# Reading a nanobody interface, swap by swap

The target, a TfoX N-terminal domain-containing protein from Elstera: MAKPLPAPVSAAVLLLQVCLADQGEVRPRGMFGGYGFYLDDKIFGLWLYDGLFLKVDAQTKARFADAGFSPFDYTNDKGTLVTMPYYRIPMDQQAPDTLGPWVRLAVDAAKRSPSKVKKR

The starting nanobody: QVQLQESGGGLVQAGGSLRLSCAASGSIFNVIASGWYRQAPGKQRELLASIKGDGSINYADSVKDRFTISRDNAKNTVYLQINSLKPEDTAVYYCNSLYNDLDDELYDYWGQGTQVTVSS

Folding the sequences together gives this model.
């Protein structure tokens, strides 16, 4: 049984699903502090810190950076700044027509990622 | 792999205090965030307190004046000091941590829980 999603997360799932309607089902999975967004068991996006982040790789990262989007950075428990391969999508870029190309890039990056069996 | 072990629960009279501990062991690489949840019988699990890698802290409104989260990085241990306990604080308390590994995969781990029972 699926548990209720917070309203912003439910809205993000619907938006991502519109962007990917013919490519499979977008599945959210809970994690500490947020959600991961999956297509075919590959994570392509995150909802963390009240924001939507999309996965990048070496082929796509420059596109996101050139658009002025910010990477997911955090400071770990040793004081080191760590940059994850995810970029925050500003709210003004989250309409279906505008978001769709970014979502497709994220799914492609997820598909290129080396596979590991997820333990959840 | 990471294992989280809670301790410090027990039976306590209303007005009392406990310090819960969450000790992490195993192959810990980068801690993004850690926190404490509780689940009372018949209720959904609720987030009480979180601490990010950079030390920033958030509390649920229901507990923010009575609970204090802290971290000892040398011991890989997160604490929850729970003061002025009330019968409605009776629940199983869980810790949860979000990590990334060397392949930039996100994992969250849960402890098994520690029972806190508050009597009048």
């Amino acid at each position: 049984m699926a548990k209720p999603l917070p309203a912003p997360v439910s809205a993000a799932v619907l938006l991502l699903q519109v962007c990917l309607a013919d490519q499979g089902e977008v599945r959210p999975r809970g994690m500490f502090g947020g959600y991961g967004f999956y297509l075919d068991d590959k994570i392509f996006g995150l909802w963390l810190y009240d924001g939507l982040f999309l996965k990048v790789d070496a082929q796509t990262k420059a596109r996101f950076a050139d658009a002025g989007f910010s990477p997911f950075d955090y400071t770990n428990d040793k004081g080191t700044l760590v940059t994850m391969p995810y970029y925050r999508i500003p709210m003004d870029q989250q309409a279906p027509d505008t978001l769709g190309p970014w979502v497709r890039l994220a799914v492609d990056a997820a598909k290129r990622s080396p596979s590991k069996v997820k333990k959840r | 792999q990471v294992q989280l072990q809670e301790s410090g629960g027990g039976l306590v009279q209303a007005g009392g205090s406990l310090r819960l501990s969450c000790a992490a062991s195993g192959s810990i690489f980068n801690v993004i965030a850690s926190g404490w949840y509780r689940q009372a019988p018949g209720k959904q699990r609720e987030l009480l307190a979180s601490i990010k890698g950079d030390g920033s802290i958030n509390y649920a409104d229901s507990v923010k004046d009575r609970f204090t989260i802290s971290r000892d990085n040398a011991k890989n241990t997160v604490y929850l000091q729970i003061n002025s306990l009330k019968p409605e604080d009776t629940a199983v308390y869980y810790c949860n941590s979000l990590y990334n590994d060397l392949d930039d995969e996100l994992y969250d781990y849960w402890g098994q829980g520690t029972q806190v029972t508050v009597s009048s």

The site spanned the target's strand residues M31, L46, Y74, N76 and Y86 and loop residues including F32, Y49, M84 and P85. All three of the nanobody's CDR loops reached it, along with some framework. Numbering runs sequentially along each chain, without an antibody scheme.

Every structure and outcome here was computed, and none was measured. Each variant was compared with the parent, meaning the best design up to that point.

## 1. I32F+G35W

In CDR1, I32 rested against the target's Y74, while G35 grazed its F32. The variant scored below the parent, which stayed in place. No reliable pose emerged. Two bulky rings may have crowded the interface, though either swap could have been responsible.

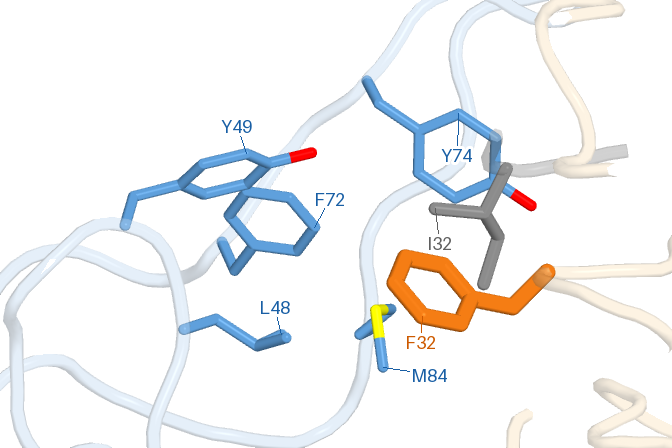
I32F near target Y49, F72, Y74 and M84, with the old side chain gray, the new one orange and the target's residues blue. Here and below, any dashes link polar atoms that lie close in one sampled model; the text counts only contacts that most of the models share.

## 2. D108N

D108, in CDR3, lay against the target's M31. This variant came out ahead in the prediction and became the parent. Asparagine kept that contact and added hydrogen bonds to the target backbone at G30 and F32. An amide can donate hydrogen bonds where a carboxylate cannot, which probably suited this stretch of backbone.

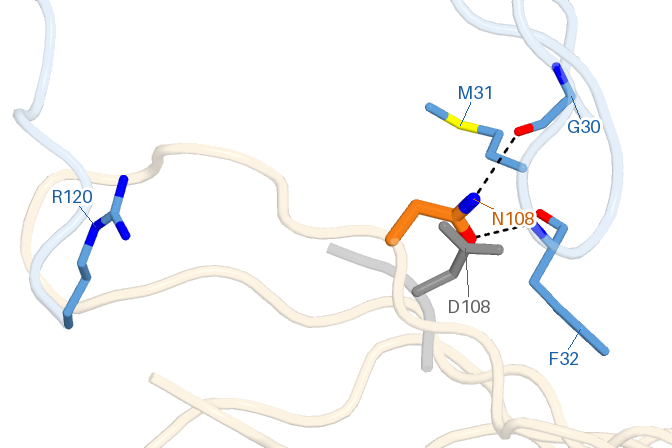
D108N beside target G30, M31 and F32.

## 3. N30D+A33D

Back in CDR1, N30 hydrogen-bonded to the target's N76, and A33 sat against its F32. The pair was predicted to bind better, and both swaps were kept. D30 bonded to both Y74 and N76 of the target, while D33 retained the packing and bonded to its Y49. Carboxylates accept hydrogen bonds well from tyrosine hydroxyls, so either may have helped.

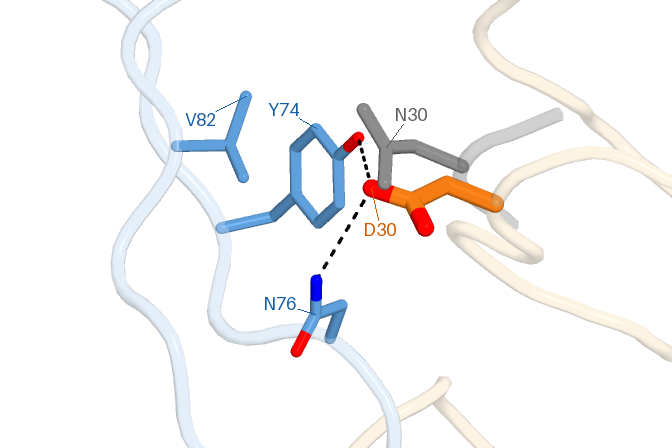
N30D with target Y74, N76 and V82.

## 4. D30L

The binder's D30 now packed against and bonded to the target's Y74 and N76. With leucine there, the design was expected to be a much weaker binder and was dropped. The complex could not be modelled with confidence. Leucine's side chain cannot hydrogen-bond, so it presumably left those polar partners unsatisfied.

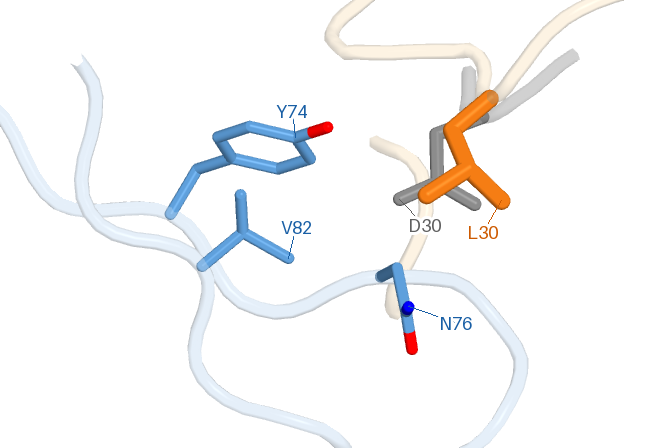
D30L near target Y74, N76 and V82.

## 5. I32S+S97L

CDR1's I32 leaned on the target's Y74, and CDR3's S97 only brushed its F32. The variant underperformed badly in silico and was set aside. It had no dependable pose, so lost hydrophobic packing at binder position 32 and added bulk at 97 both remained possible causes.

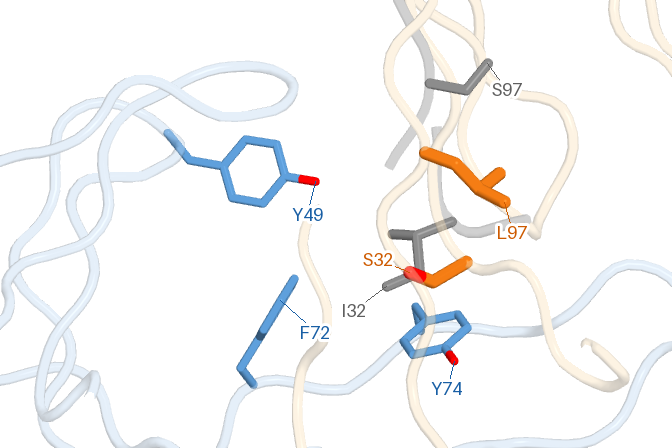
I32S+S97L, with target Y49, F72 and Y74.

## 6. D30V

Valine next replaced the binder aspartate that bonded to the target's Y74 and N76. It scored far below the parent, which kept D30. Again the pose was uncertain. Two nonpolar side chains of different sizes had now fared alike, suggesting that polarity mattered here.

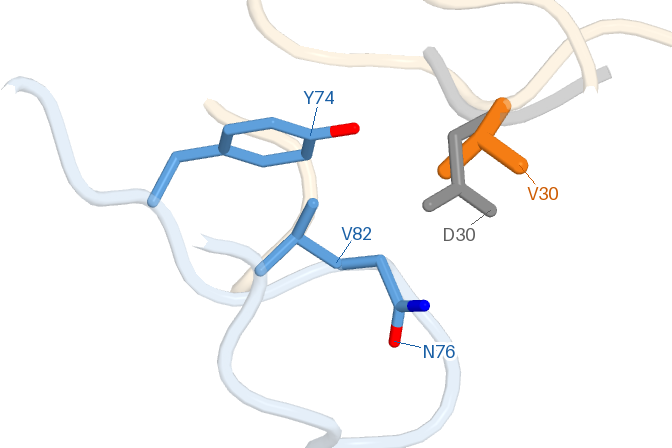
D30V near target Y74, N76 and V82.

## 7. D33R+S34A

In CDR1, D33 touched the target's F32 and bonded to its Y49, while S34 had only a glancing contact with F32. The pair came out far behind in the prediction and was discarded. No convincing pose was found. A long, positive arginine may have been a poor stand-in for aspartate, but it was never tried apart from S34A.

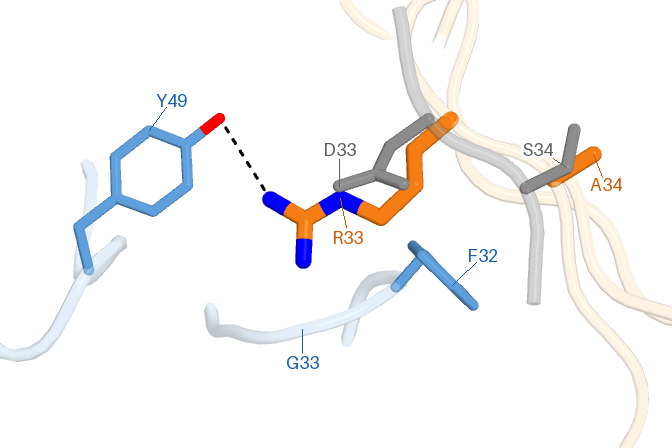
D33R+S34A beside target F32, G33 and Y49.

## 8. F29Y+D104G

F29, in CDR1, had no lasting contact with the target, whereas D104, in CDR3, lay against its P85. This variant outperformed the parent in silico and replaced it. Y29 still made no steady contact, and G104 only skimmed the target's M84 and P85, although the binder's L98 regained a contact with target M31. Glycine may have let CDR3 settle differently, but neither swap was tested alone.

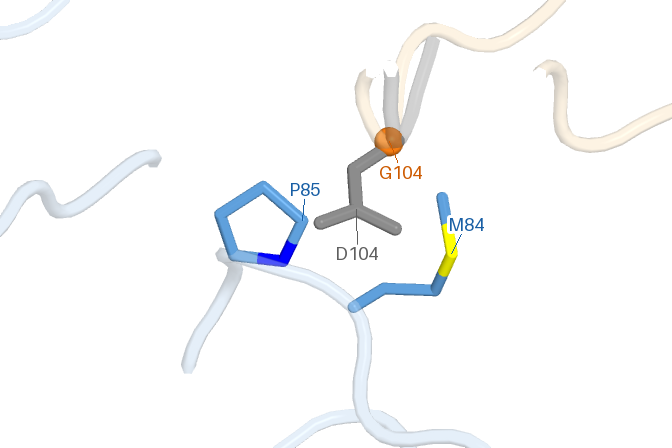
D104G next to target M84 and P85.

## 9. V31L+L102G

CDR1's V31 lightly touched the target's Y74, and CDR3's L102 had no regular partner. The variant was predicted to bind much worse, so the parent stood. Neither new residue engaged the target. In the framework, Y37 lost a bond to the target's G33 backbone and L47 left its F32. An indirect effect on loop shape was possible, but the contacts offered no clear explanation.

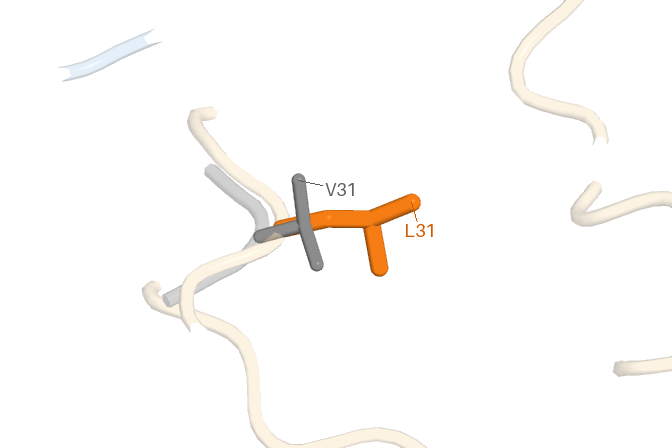
V31L, with no target residue close enough to be drawn.

## 10. Y107P

Y107, in CDR3, made only marginal contact with the target's K116. The proline variant was expected to be a stronger binder and became the parent. P107 had no steady contact itself, but the binder's L98 gained packing against target F32 and L48, and its G104 backbone bonded to target Y86. Meanwhile, binder E105 lost a salt bridge to target K55. Proline restricts the backbone and may have held CDR3 in a better-fitting shape.

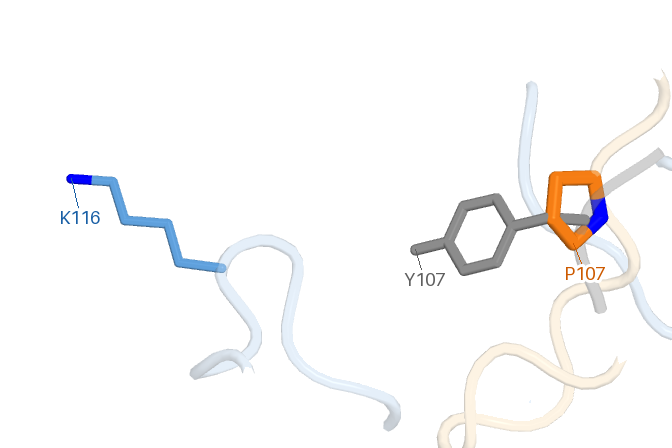
Y107P near target K116.

## 11. L98R

CDR3's L98 now nestled among the target's M31, F32 and L48. Arginine scored far below the parent and was not kept. There was no trustworthy pose to inspect, but pushing a long, charged side chain into such a greasy patch was probably costly.

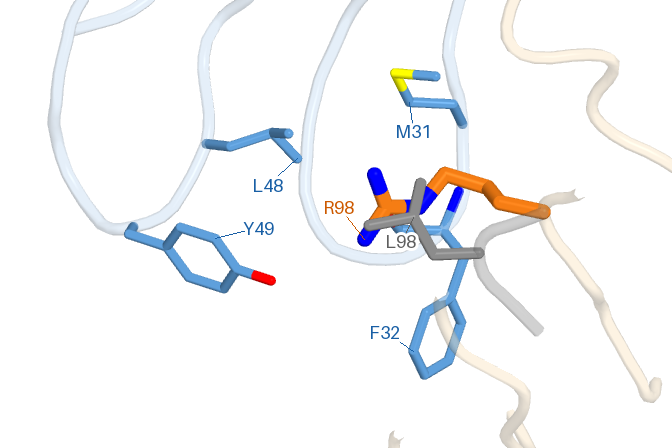
L98R among target M31, F32, L48 and Y49.

## 12. D33L

This swap changed only the binder's D33, which packed on the target's F32 and bonded to its Y49. The variant fell far behind in the prediction and was dropped. Leucine still touched F32, but the bond to Y49 was gone. Packing alone apparently could not make up for the missing polar group.

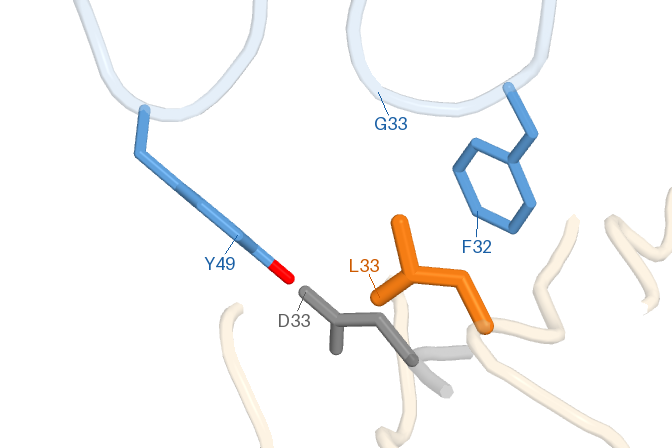
D33L beside target F32, G33 and Y49.

## 13. D33E

Glutamate then lengthened that same binder side chain, the partner of target F32 and Y49, by one carbon. It scored about level with the parent, and D33 stayed. E33 preserved both the packing and the hydrogen bond. Taken with the leucine result, this suggested that the carboxylate mattered more than its exact reach.

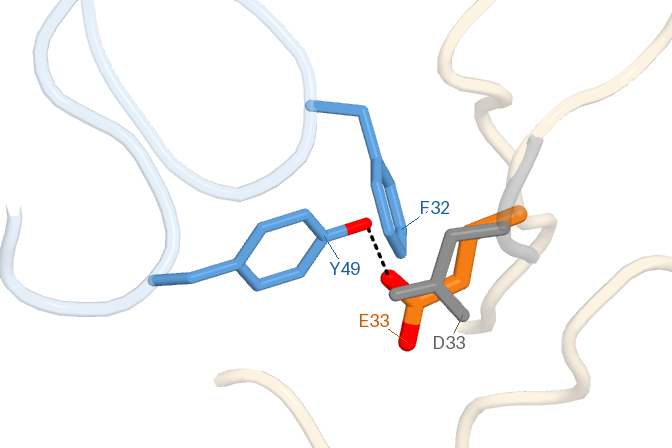
D33E with target F32 and Y49.

## 14. L98I+N100W

In CDR3, L98 contacted the target's M31, F32 and L48, while N100 bonded to its Y74 and packed against Y74 and M84. The pair underperformed by a wide margin in silico and was discarded. Its pose was unreliable. Isoleucine branches closer to the backbone, and tryptophan puts a large ring in place of a small amide, so either could have spoiled the fit.

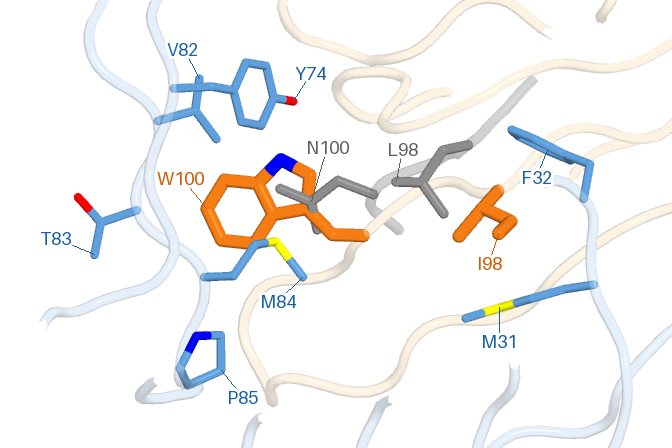
L98I+N100W near target M31, F32, Y74 and M84.

## 15. I32Y

By now, CDR1's I32 sat against the target's F72, Y74 and M84. With tyrosine, the design was predicted to bind far worse, and isoleucine remained. No firm pose was obtained. As in the earlier pair containing phenylalanine, an aromatic ring may have been too large for this space.

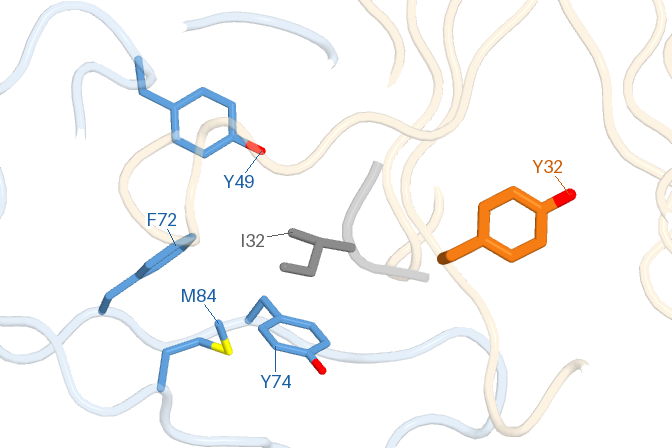
I32Y laid onto the parent's pose, with target Y49, F72, Y74 and M84.

## 16. N108G

The binder's N108 bonded to the target's G30 backbone and lay against its M31. The glycine variant was expected to be a far weaker binder and was dropped. G108 held neither contact, so removing the side chain probably cost CDR3 an anchor.

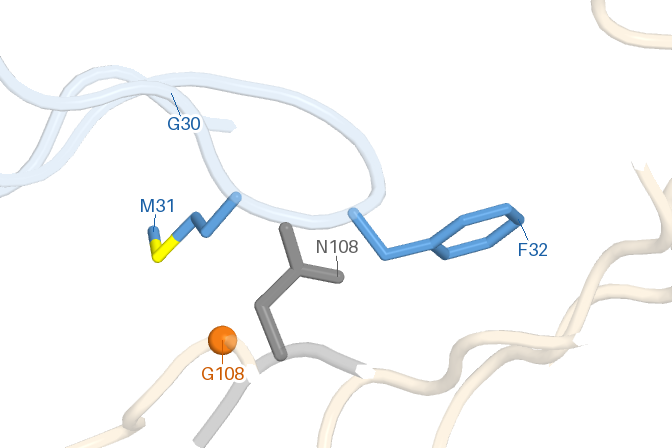
N108G beside target G30, M31 and F32.

## 17. D103F

D103, in CDR3, just reached the target's K55. Phenylalanine left the prediction essentially unchanged, and the parent was retained. F103 only grazed target K55 and S113, while binder E105 recovered its salt bridge to K55, and binder I32 and Y37 lost some contacts. The position seemed too peripheral for a ring to add much.

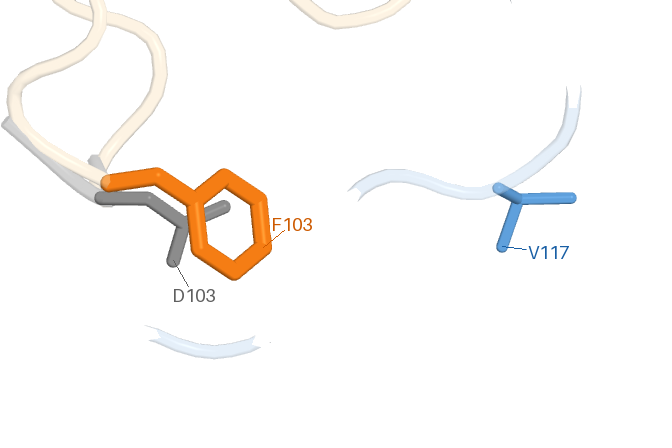
D103F near target V117.

## 18. S34L+N108Q

CDR1's S34 skimmed the target's F32, and CDR3's N108 engaged its G30 backbone and M31. The variant scored far below the parent and was set aside. L34 still made little contact. Q108 stayed against target M31 but bonded to the F32 backbone instead of G30, and binder L98 lost hold of M31. The longer amide may have shifted the fit, although S34L could also have been the cause.

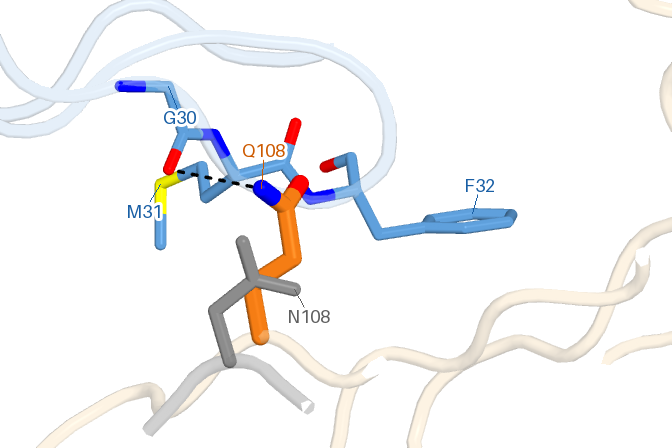
N108Q with target G30, M31 and F32.

## 19. D103L

Leucine was also tried in place of the binder's D103, with its faint contact to target K55. It performed much like the parent in silico and was not adopted. L103 brushed target K55 and S113, and binder E105 again formed its salt bridge. Acidic, aromatic and aliphatic side chains had all fared similarly, consistent with a position at the rim.

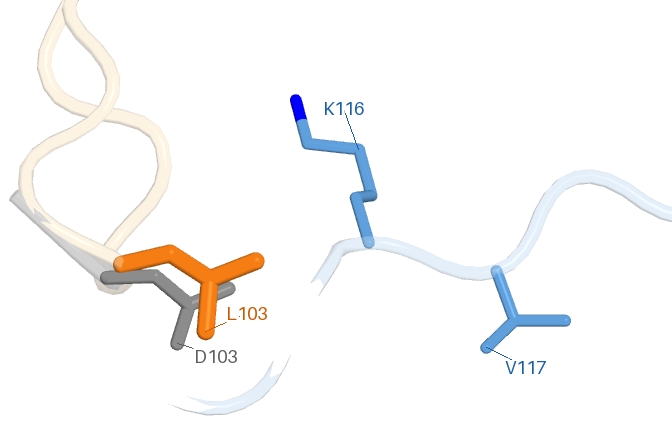
D103L near target K116 and V117.

## What this target wants

The best design came from variant 10 and carried F29Y+N30D+A33D+D104G+Y107P+D108N. It was predicted to bind far better than the starting nanobody, with a confidently modelled interface.

Its sequence: QVQLQESGGGLVQAGGSLRLSCAASGSIYDVIDSGWYRQAPGKQRELLASIKGDGSINYADSVKDRFTISRDNAKNTVYLQINSLKPEDTAVYYCNSLYNDLDGELPNYWGQGTQVTVSS

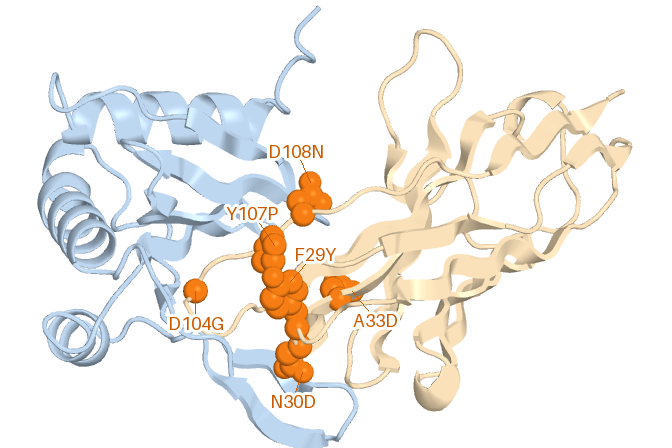
The whole final complex, with the target pale blue, the binder pale orange and the side chains that differ from the start as orange spheres.

The predictions favored a hydrophobic centre with well-placed polar contacts around it. Binder Y37, L47, S50, N96 and L98 surrounded the target's F32. Among the aliphatic residues, binder L98 also reached target M31 and L48, L106 covered M31, L46, M84 and Y86, and I32 met F72, Y74 and M84.

For the polar contacts, the predictions favored aspartate at binder position 30, facing target Y74 and N76, and either acid at 33, facing Y49. They preferred asparagine at 108 for the target's G30 backbone, while binder N100 supplied another bond to Y74. Proline at binder position 107 was favored, probably for loop shape, and glycine at 104 arrived in a favorable pair. Position 103 tolerated each side chain tried.

The predictions argued against nonpolar replacements for the binder's D30 or D33, an aromatic ring at 32, arginine at 98, and stripping away the side chain at 108.